Researcher: A methionine on a loop just past a helix stands out in this site on the target, a DUF4314 domain-containing protein from Eubacteriales. The binder is a nanobody, and numbering runs sequentially along each chain.

Target sequence: MGFPKRKIVEKIRKDYPVGCEVVLDRMEDVQAPPVGTHGTVKSVDDTGSIKVAWRTGGSLRVVYGEDACHRIDTDAIVKEFLDGYGKTQAGGSCPRCGSPMPHLEHHAVSRRAHLIVCDLCGTEEALEDAGMSEKKPLFTWEAWKERGK

Starting nanobody: QVQLQESGGGLVQPGGSLRLSCAASGFTVRGFAVGWFRQAPGKEREFVAASYSRGGITNYADSVKGRFTISTDNAKNTVYLQMNSLNSGDTAVYYCAAVDIDAVLKNPDGVEFYWGQGTQVTVSS

Predicted structure:
Amino acid sequence: MGFPKRKIVEKIRKDYPVGCEVVLDRMEDVQAPPVGTHGTVKSVDDTGSIKVAWRTGGSLRVVYGEDACHRIDTDAIVKEFLDGYGKTQAGGSCPRCGSPMPHLEHHAVSRRAHLIVCDLCGTEEALEDAGMSEKKPLFTWEAWKERGK
Amino acid sequence: QVQLQESGGGLVQPGGSLRLSCAASGFTVRGFAVGWFRQAPGKEREFVAASYSRGGITNYADSVKGRFTISTDNAKNTVYLQMNSLNSGDTAVYYCAAVDIDAVLKNPDGVEFYWGQGTQVTVSS
């Protein structure tokens, strides 16, 4: 298992860098998260297996040749949704935190998508850009979580 | 004319405490996010703590949570960093930094950072 295994592992490491996001496609394990579960790559070991921090908890590896996952850009997908939300946005609730926003013109333009967020959320985005707070992932926004409901 | 002046750095034994001060002039700290960053030799500058007192917001890096406390005295126009249970990993130059939140909210394309000159904190046995 020398040369083909090493060459394959090098390709997997290139294709799945630490910190990238994946979606589970197949894993036959009683402890596996559901197919479609999102996770963050933590490492790729010398056997080509991908250690993933699943959002359901746990870190079961995606085993080369047996399990399957694929990369996604969750932020791009959620941003596309949020930009669409912004095209018809009306007074109601903040798409980031859910707080009341009865008058759109009195609130903040988001730095993340083409829409309006409440003043607190606008402040938090500014702090994130200043390096004074951790960035809130787009998939945690209330408008995204409540989509289709 | 915006200025930030850090003070309170020094040499301290492991387990000891220090209180850093960041005195601001040329602006009112209440309307700014004011915080602390640190840089150890050979490392990149890293976030430590920040507060935005008008918004009631405080944030800490995971490495300092429970040991460091940021606070603001609006009457003295000063931000403090109380550092307790210090260890050798806390040795660094500590910089005060400020961002005008009202300006950022009005003009999302622009962020104006103000930096102090830094104060050295050394933790050694």

Modeller: That is the target's M132, which lies against the nanobody's F37, F47, A50 and V99. CDR2 and CDR3 cover the helix, and CDR3 also reaches the target's loop residue R111. All the structures and binding outcomes here are computed estimates, and none has been measured.

Researcher: In CDR3, V99 rests against the target's M132, while V111 grazes its R111. Will the target be bound less tightly after V99→L + V111→N?

Modeller: No, about equally tightly in the prediction, so the baseline stays. L99 meets the target's A126, N111 has no lasting contact, and the binder's F113 picks up M132. The contacts seem rearranged for no net gain.

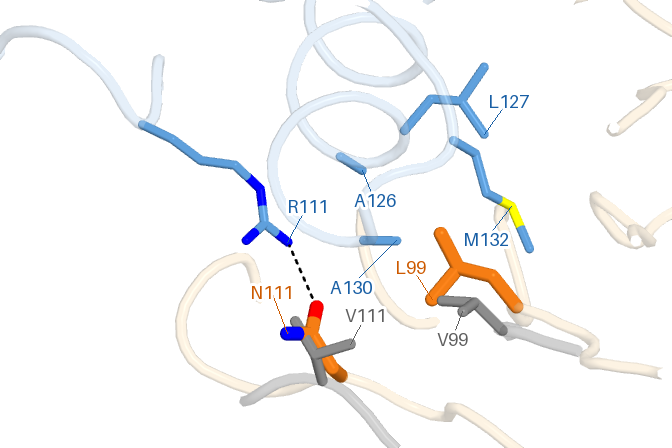
V99→L + V111→N near the target's R111, A126 and M132, with old side chains gray, new ones orange and target residues blue. Only one of the repeated predictions is pictured each time, with dashes for its possible hydrogen bonds; some don't hold up in repeat predictions, and the text doesn't count them.

Researcher: A33 in CDR1 brushes the target's L127 and M132, V99 touches M132, and L105 in CDR3 lies on the target's G122. Is A33→L + V99→A + L105→I bad news for binding?

Modeller: Yes, predicted binding suffers. No reliable pose emerges, so there are no contacts to explain the loss or assign it to one substitution.

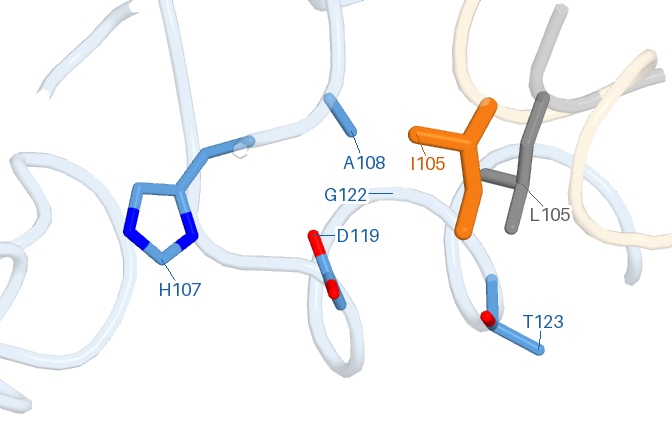
L105→I beside the target's D119, G122 and T123.

Researcher: P108 in CDR3 lies against the target's R111 and hydrogen-bonds to it through the backbone; V111 just skims that arginine. Does P108→D + V111→W weaken or strengthen binding?

Modeller: Neither; it is predicted to hold steady. Neither new residue keeps a contact, so the aspartate forms no salt bridge. Gains elsewhere may compensate, including a backbone hydrogen bond between the binder's D62 and the target's E134.

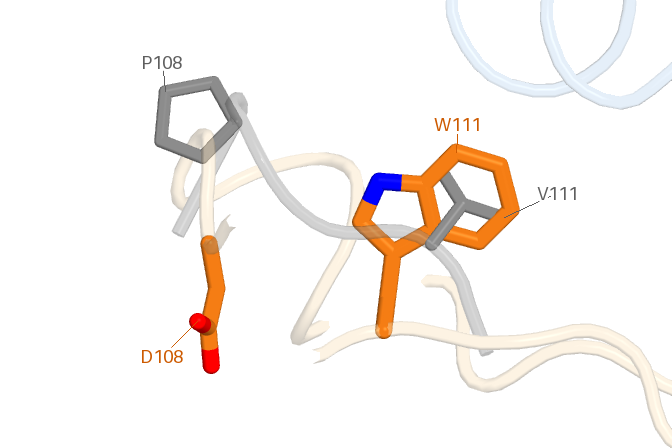
P108→D + V111→W, with the old binder laid onto the new pose and no target residue close enough to draw.

Researcher: I101 in CDR3 sits on the target's T123 and L127. Will the hold be looser after I101→L?

Modeller: No, the computed hold is about the same. Leucine keeps L127 and trades T123 for A126, while the binder's P108 loses its hydrogen bond. This stretch of helix apparently accepts either hydrophobic shape.

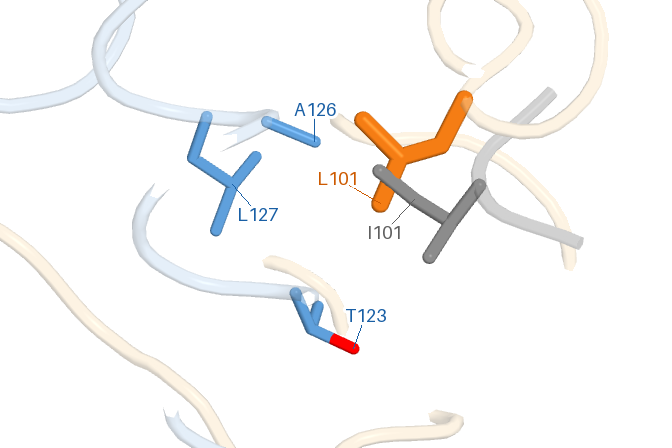
I101→L against the target's T123, A126 and L127.

Researcher: A33 and G35 in CDR1 lightly touch the target's M132, A33 also brushes its L127, and A50 in CDR2 presses on M132. Is A33→M + G35→L + A50→D bad news?

Modeller: Yes, binding is expected to drop, and the pose is too uncertain to read. Extra bulk and a charge could spoil the methionine's hydrophobic pocket, but that is only an inference about the group.

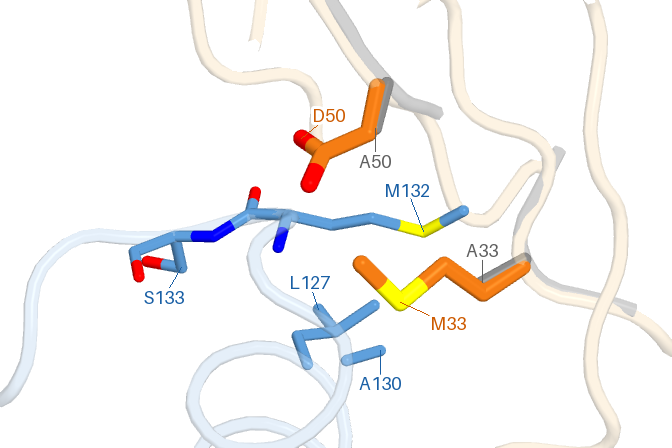
A33→M and A50→D near the target's L127 and M132, with the variant laid onto the earlier design's pose.

Researcher: A33 skims the target's L127 and M132, L105 covers its G122, and P108 holds its R111. Does A33→P + L105→Q + P108→N weaken or strengthen binding?

Modeller: It weakens predicted binding. P33 meets L127, Q105 hydrogen-bonds to the target's T123, and N108 touches R111 without the backbone bond. The new polar contacts may not repay the lost packing on G122, though no substitution is isolated.

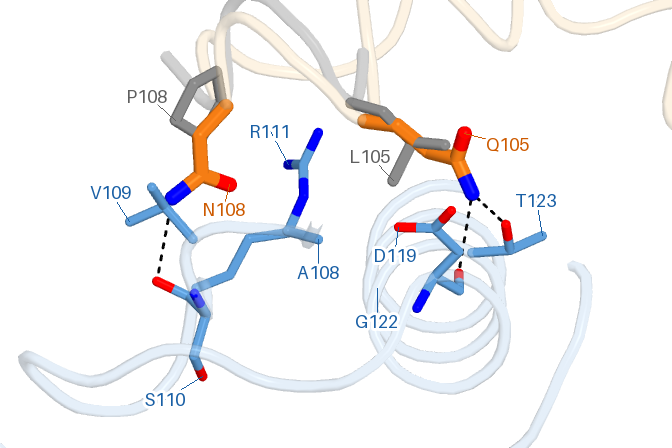
L105→Q + P108→N near the target's R111, G122 and T123.

Researcher: In CDR3, V104 contacts the target's A126 and F113 its A130. Will the target be held less tightly after V104→R + F113→M?

Modeller: No, about as tightly, as modelled. M113 keeps A130, and R104 stretches across the target's A126, D129 and A130. It also nears the target's R111, so repulsion may cancel the wider contact.

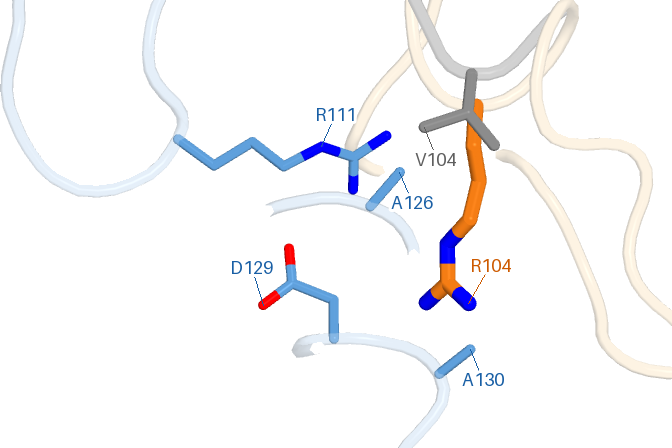
V104→R among the target's R111, A126, D129 and A130.

Researcher: The binder's V99 still rests on the target's M132. Is V99→L alone bad news?

Modeller: No, good news: predicted binding rises, and this becomes the baseline. L99 only grazes the target's A126, L127 and A130, but the binder's F113 gains M132 and its G110 forms a backbone hydrogen bond with the target's R111. The longer side chain may help seat CDR3. It also seems that V111→N masked this benefit earlier.

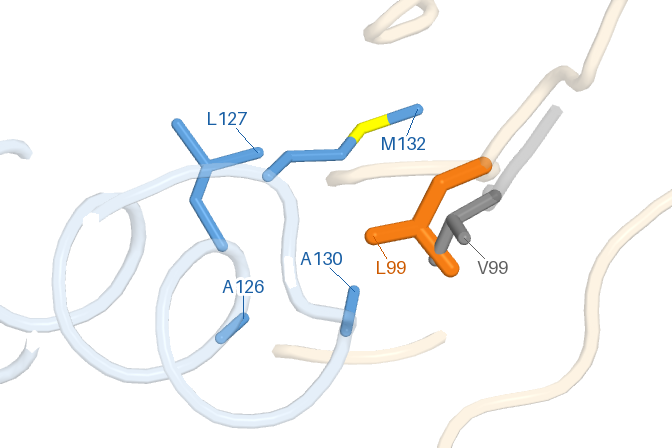
V99→L near the target's A126, L127, A130 and M132.

Researcher: G110 in CDR3 now has that backbone bond to the target's R111. Does G110→N weaken or strengthen binding?

Modeller: Neither, by the prediction, so glycine stays. N110 has no stable contact, and CDR3 loses some packing on the helix. New contacts from the binder's A33, I57 and N59 may balance that.

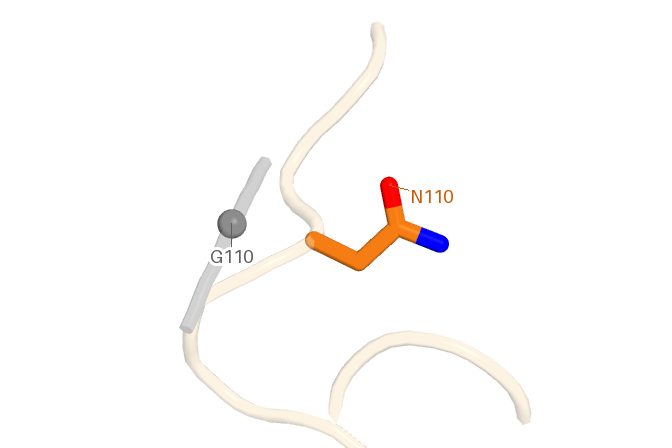
G110→N, with the old binder laid onto the new pose and no target residue near enough to show.

Researcher: The binder's F113 lies on the target's A130 and M132. Will binding be less tight after F113→Y?

Modeller: No, it is computed to be much the same. Tyrosine keeps A130 and hydrogen-bonds to its backbone, but gives up M132, apparently an even exchange.

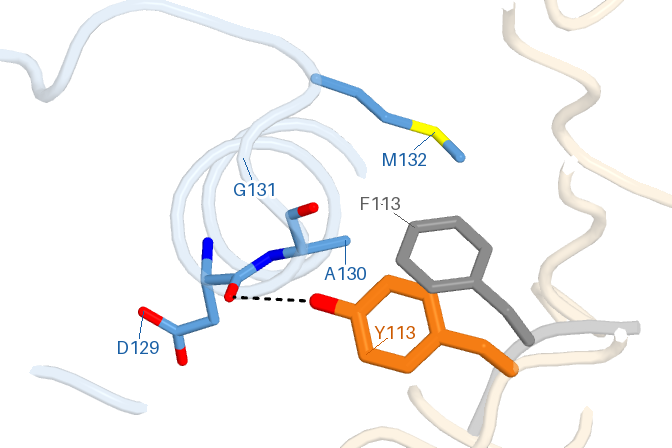
F113→Y beside the target's A130 and M132.

Researcher: I57 in CDR2 touches the target's L120 and L127. In this baseline V111 lies on the target's D129 and A130, and F113 on A130 and M132. Is I57→F + V111→T + F113→L bad news?

Modeller: No, predicted binding improves, and all three join the baseline. F57 spans the target's L127 and S133, T111 keeps D129, and L113 keeps A130. The binder's L99 settles on the target's A126, and its D62 no longer sits near the like-charged E134. Better packing and less repulsion could both contribute, but the credit belongs to the set.

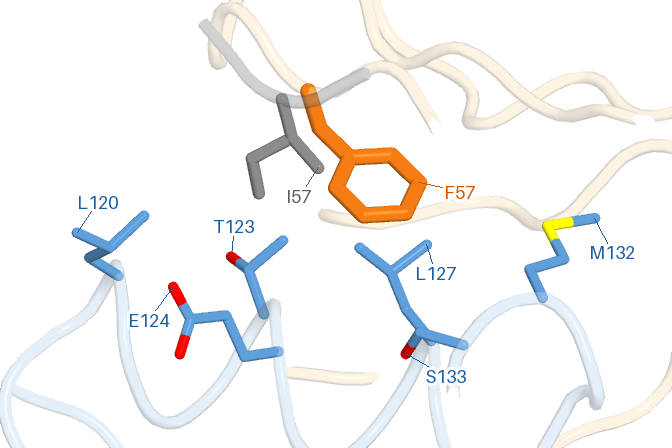
I57→F near the target's L120, L127 and S133.

Researcher: L105 covers the target's G122, T111 meets its D129, and L113 its A130. Does L105→R + T111→I + L113→P weaken or strengthen binding?

Modeller: Weakens, according to the prediction. R105 reaches the target's A108, D119 and G122 and hydrogen-bonds to its T123. But I111 loses contact, P113 hardly reaches A130, and the binder's G110 loses its bond to the target's R111. Loosening this end of CDR3 may outweigh what the arginine adds.

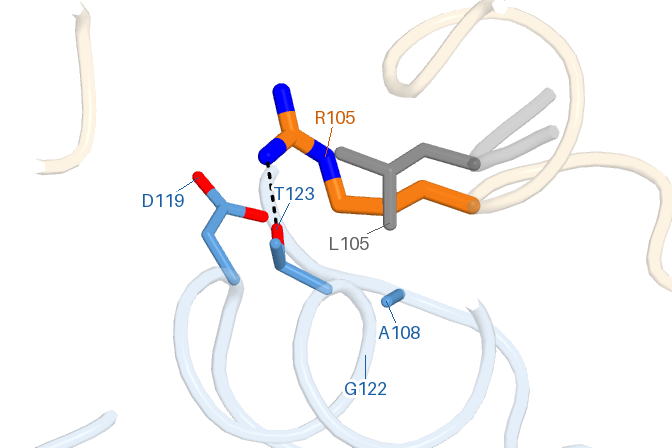
L105→R among the target's A108, D119, G122 and T123.

Researcher: V104 leans on the target's A126, and G110 bonds through its backbone to the target's R111. Will the grip be less tight after V104→A + G110→N?

Modeller: No, it is predicted to be tighter, and the baseline takes both. A104 and N110 each make a backbone hydrogen bond with R111, while the binder's T111 also bonds to it and gains the target's A130. The smaller alanine may let the loop close around the arginine. G110→N was neutral on an earlier baseline, but V104→A never appears alone, so they may work together.

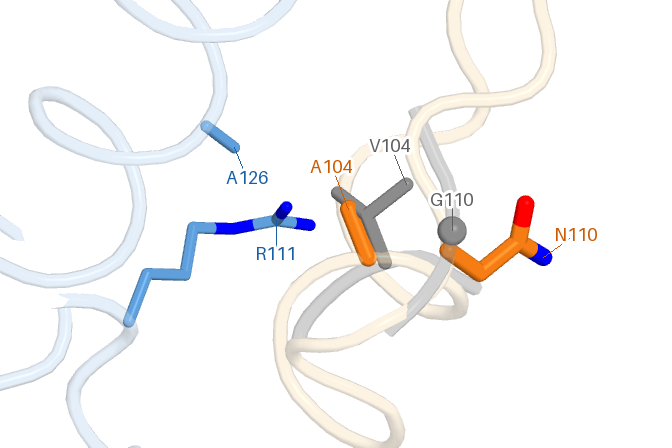
V104→A + G110→N near the target's R111 and A126.

Researcher: Y52 in CDR2 and I101 both contact the target's T123. P108 lies on the target's V109 and R111, with a backbone bond to the latter. Is Y52→S + I101→H + P108→E bad news?

Modeller: Yes, predicted binding falls sharply. S52 loses contact, while H101 stays on T123. E108 keeps V109 and the backbone bond but no longer packs against R111, and the binder's T111 lets go of R111 and A130. Losing both the aromatic cover and the proline's rigidity could explain it, though their shares are unknown.

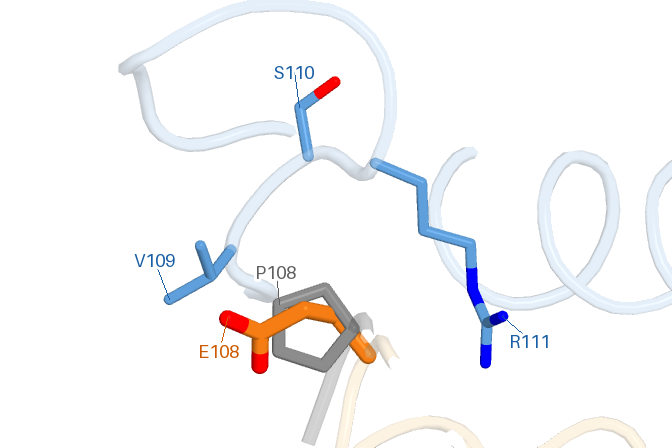
P108→E beside the target's V109, S110 and R111.

Researcher: The binder's L99 rests on the target's A126. Does L99→G weaken or strengthen binding?

Modeller: It greatly weakens modelled binding. The nanobody adopts a different pose, with G99 just skimming the target's M1, G2 and F3. Since leucine outdoes valine and glycine does far worse, hydrophobic bulk here probably supports the whole arrangement.

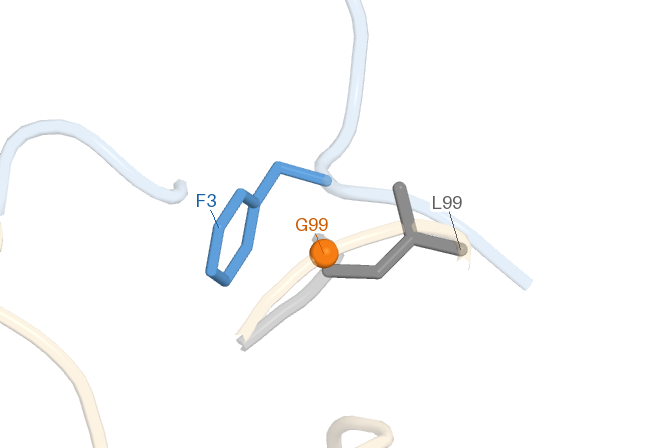
L99→G near the target's F3, with the old binder laid onto the new pose.

Researcher: N59 in CDR2 hydrogen-bonds to the backbone of the target's M132, A97 in CDR3 brushes that methionine, and P108 holds the target's V109 and R111. Will the target be bound less tightly after N59→V + A97→K + P108→Y?

Modeller: Yes, less tightly in the prediction. K97 touches M132 and bonds to the backbone of the target's A130, but V59 cannot make the asparagine's bond and Y108 has no lasting contact. The binder's N110 and T111 also release the target's R111. Those losses likely outweigh the lysine's gains.

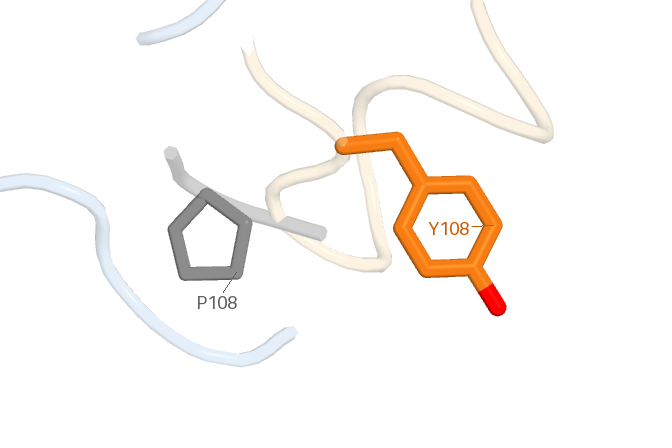
P108→Y, with the old binder laid onto the new pose and no target residue within drawing range.

Researcher: Which design comes out best overall?

Modeller: The one carrying I57→F + V99→L + V104→A + G110→N + V111→T + F113→L. It is predicted to bind far better than the start, with a confidently modelled interface.

Final nanobody: QVQLQESGGGLVQPGGSLRLSCAASGFTVRGFAVGWFRQAPGKEREFVAASYSRGGFTNYADSVKGRFTISTDNAKNTVYLQMNSLNSGDTAVYYCAALDIDAALKNPDNTELYWGQGTQVTVSS

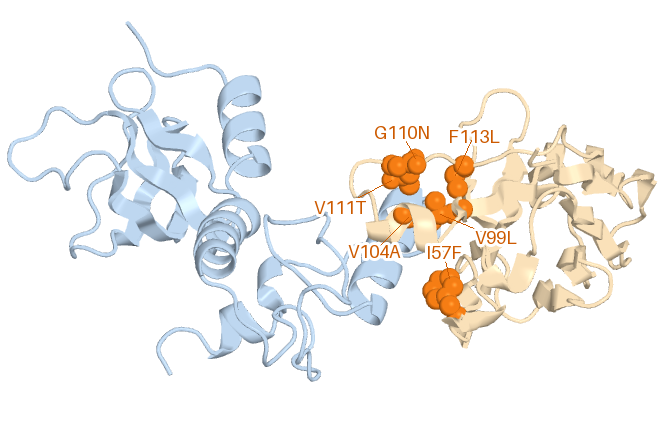
The whole final complex, with the target pale blue, the binder pale orange and side chains that differ from the start as orange spheres.

Researcher: What does this target want from a binder?

Modeller: The predictions favor a hydrophobic pocket for the target's M132, built from the binder's F37, F47 and small A50, with N59 bonding to the methionine's backbone. Over the target's helix they favor aromatics at binder positions 52 and 57, leucine at 99 and 105, and isoleucine or leucine at 101. Position 113 tolerates several sizeable, mostly hydrophobic side chains. Around the target's R111 they favor the binder's A104, P108, N110 and T111, which hold it mainly through backbone hydrogen bonds, whereas acidic residues at 108 bring no gain.

The clearest thing to avoid is removing the side chain at 99. On the weaker evidence of combined substitutions, the predictions also disfavor bulk or charge at 33, 35 and 50, polar residues at 105, and giving up Y52, N59 or P108.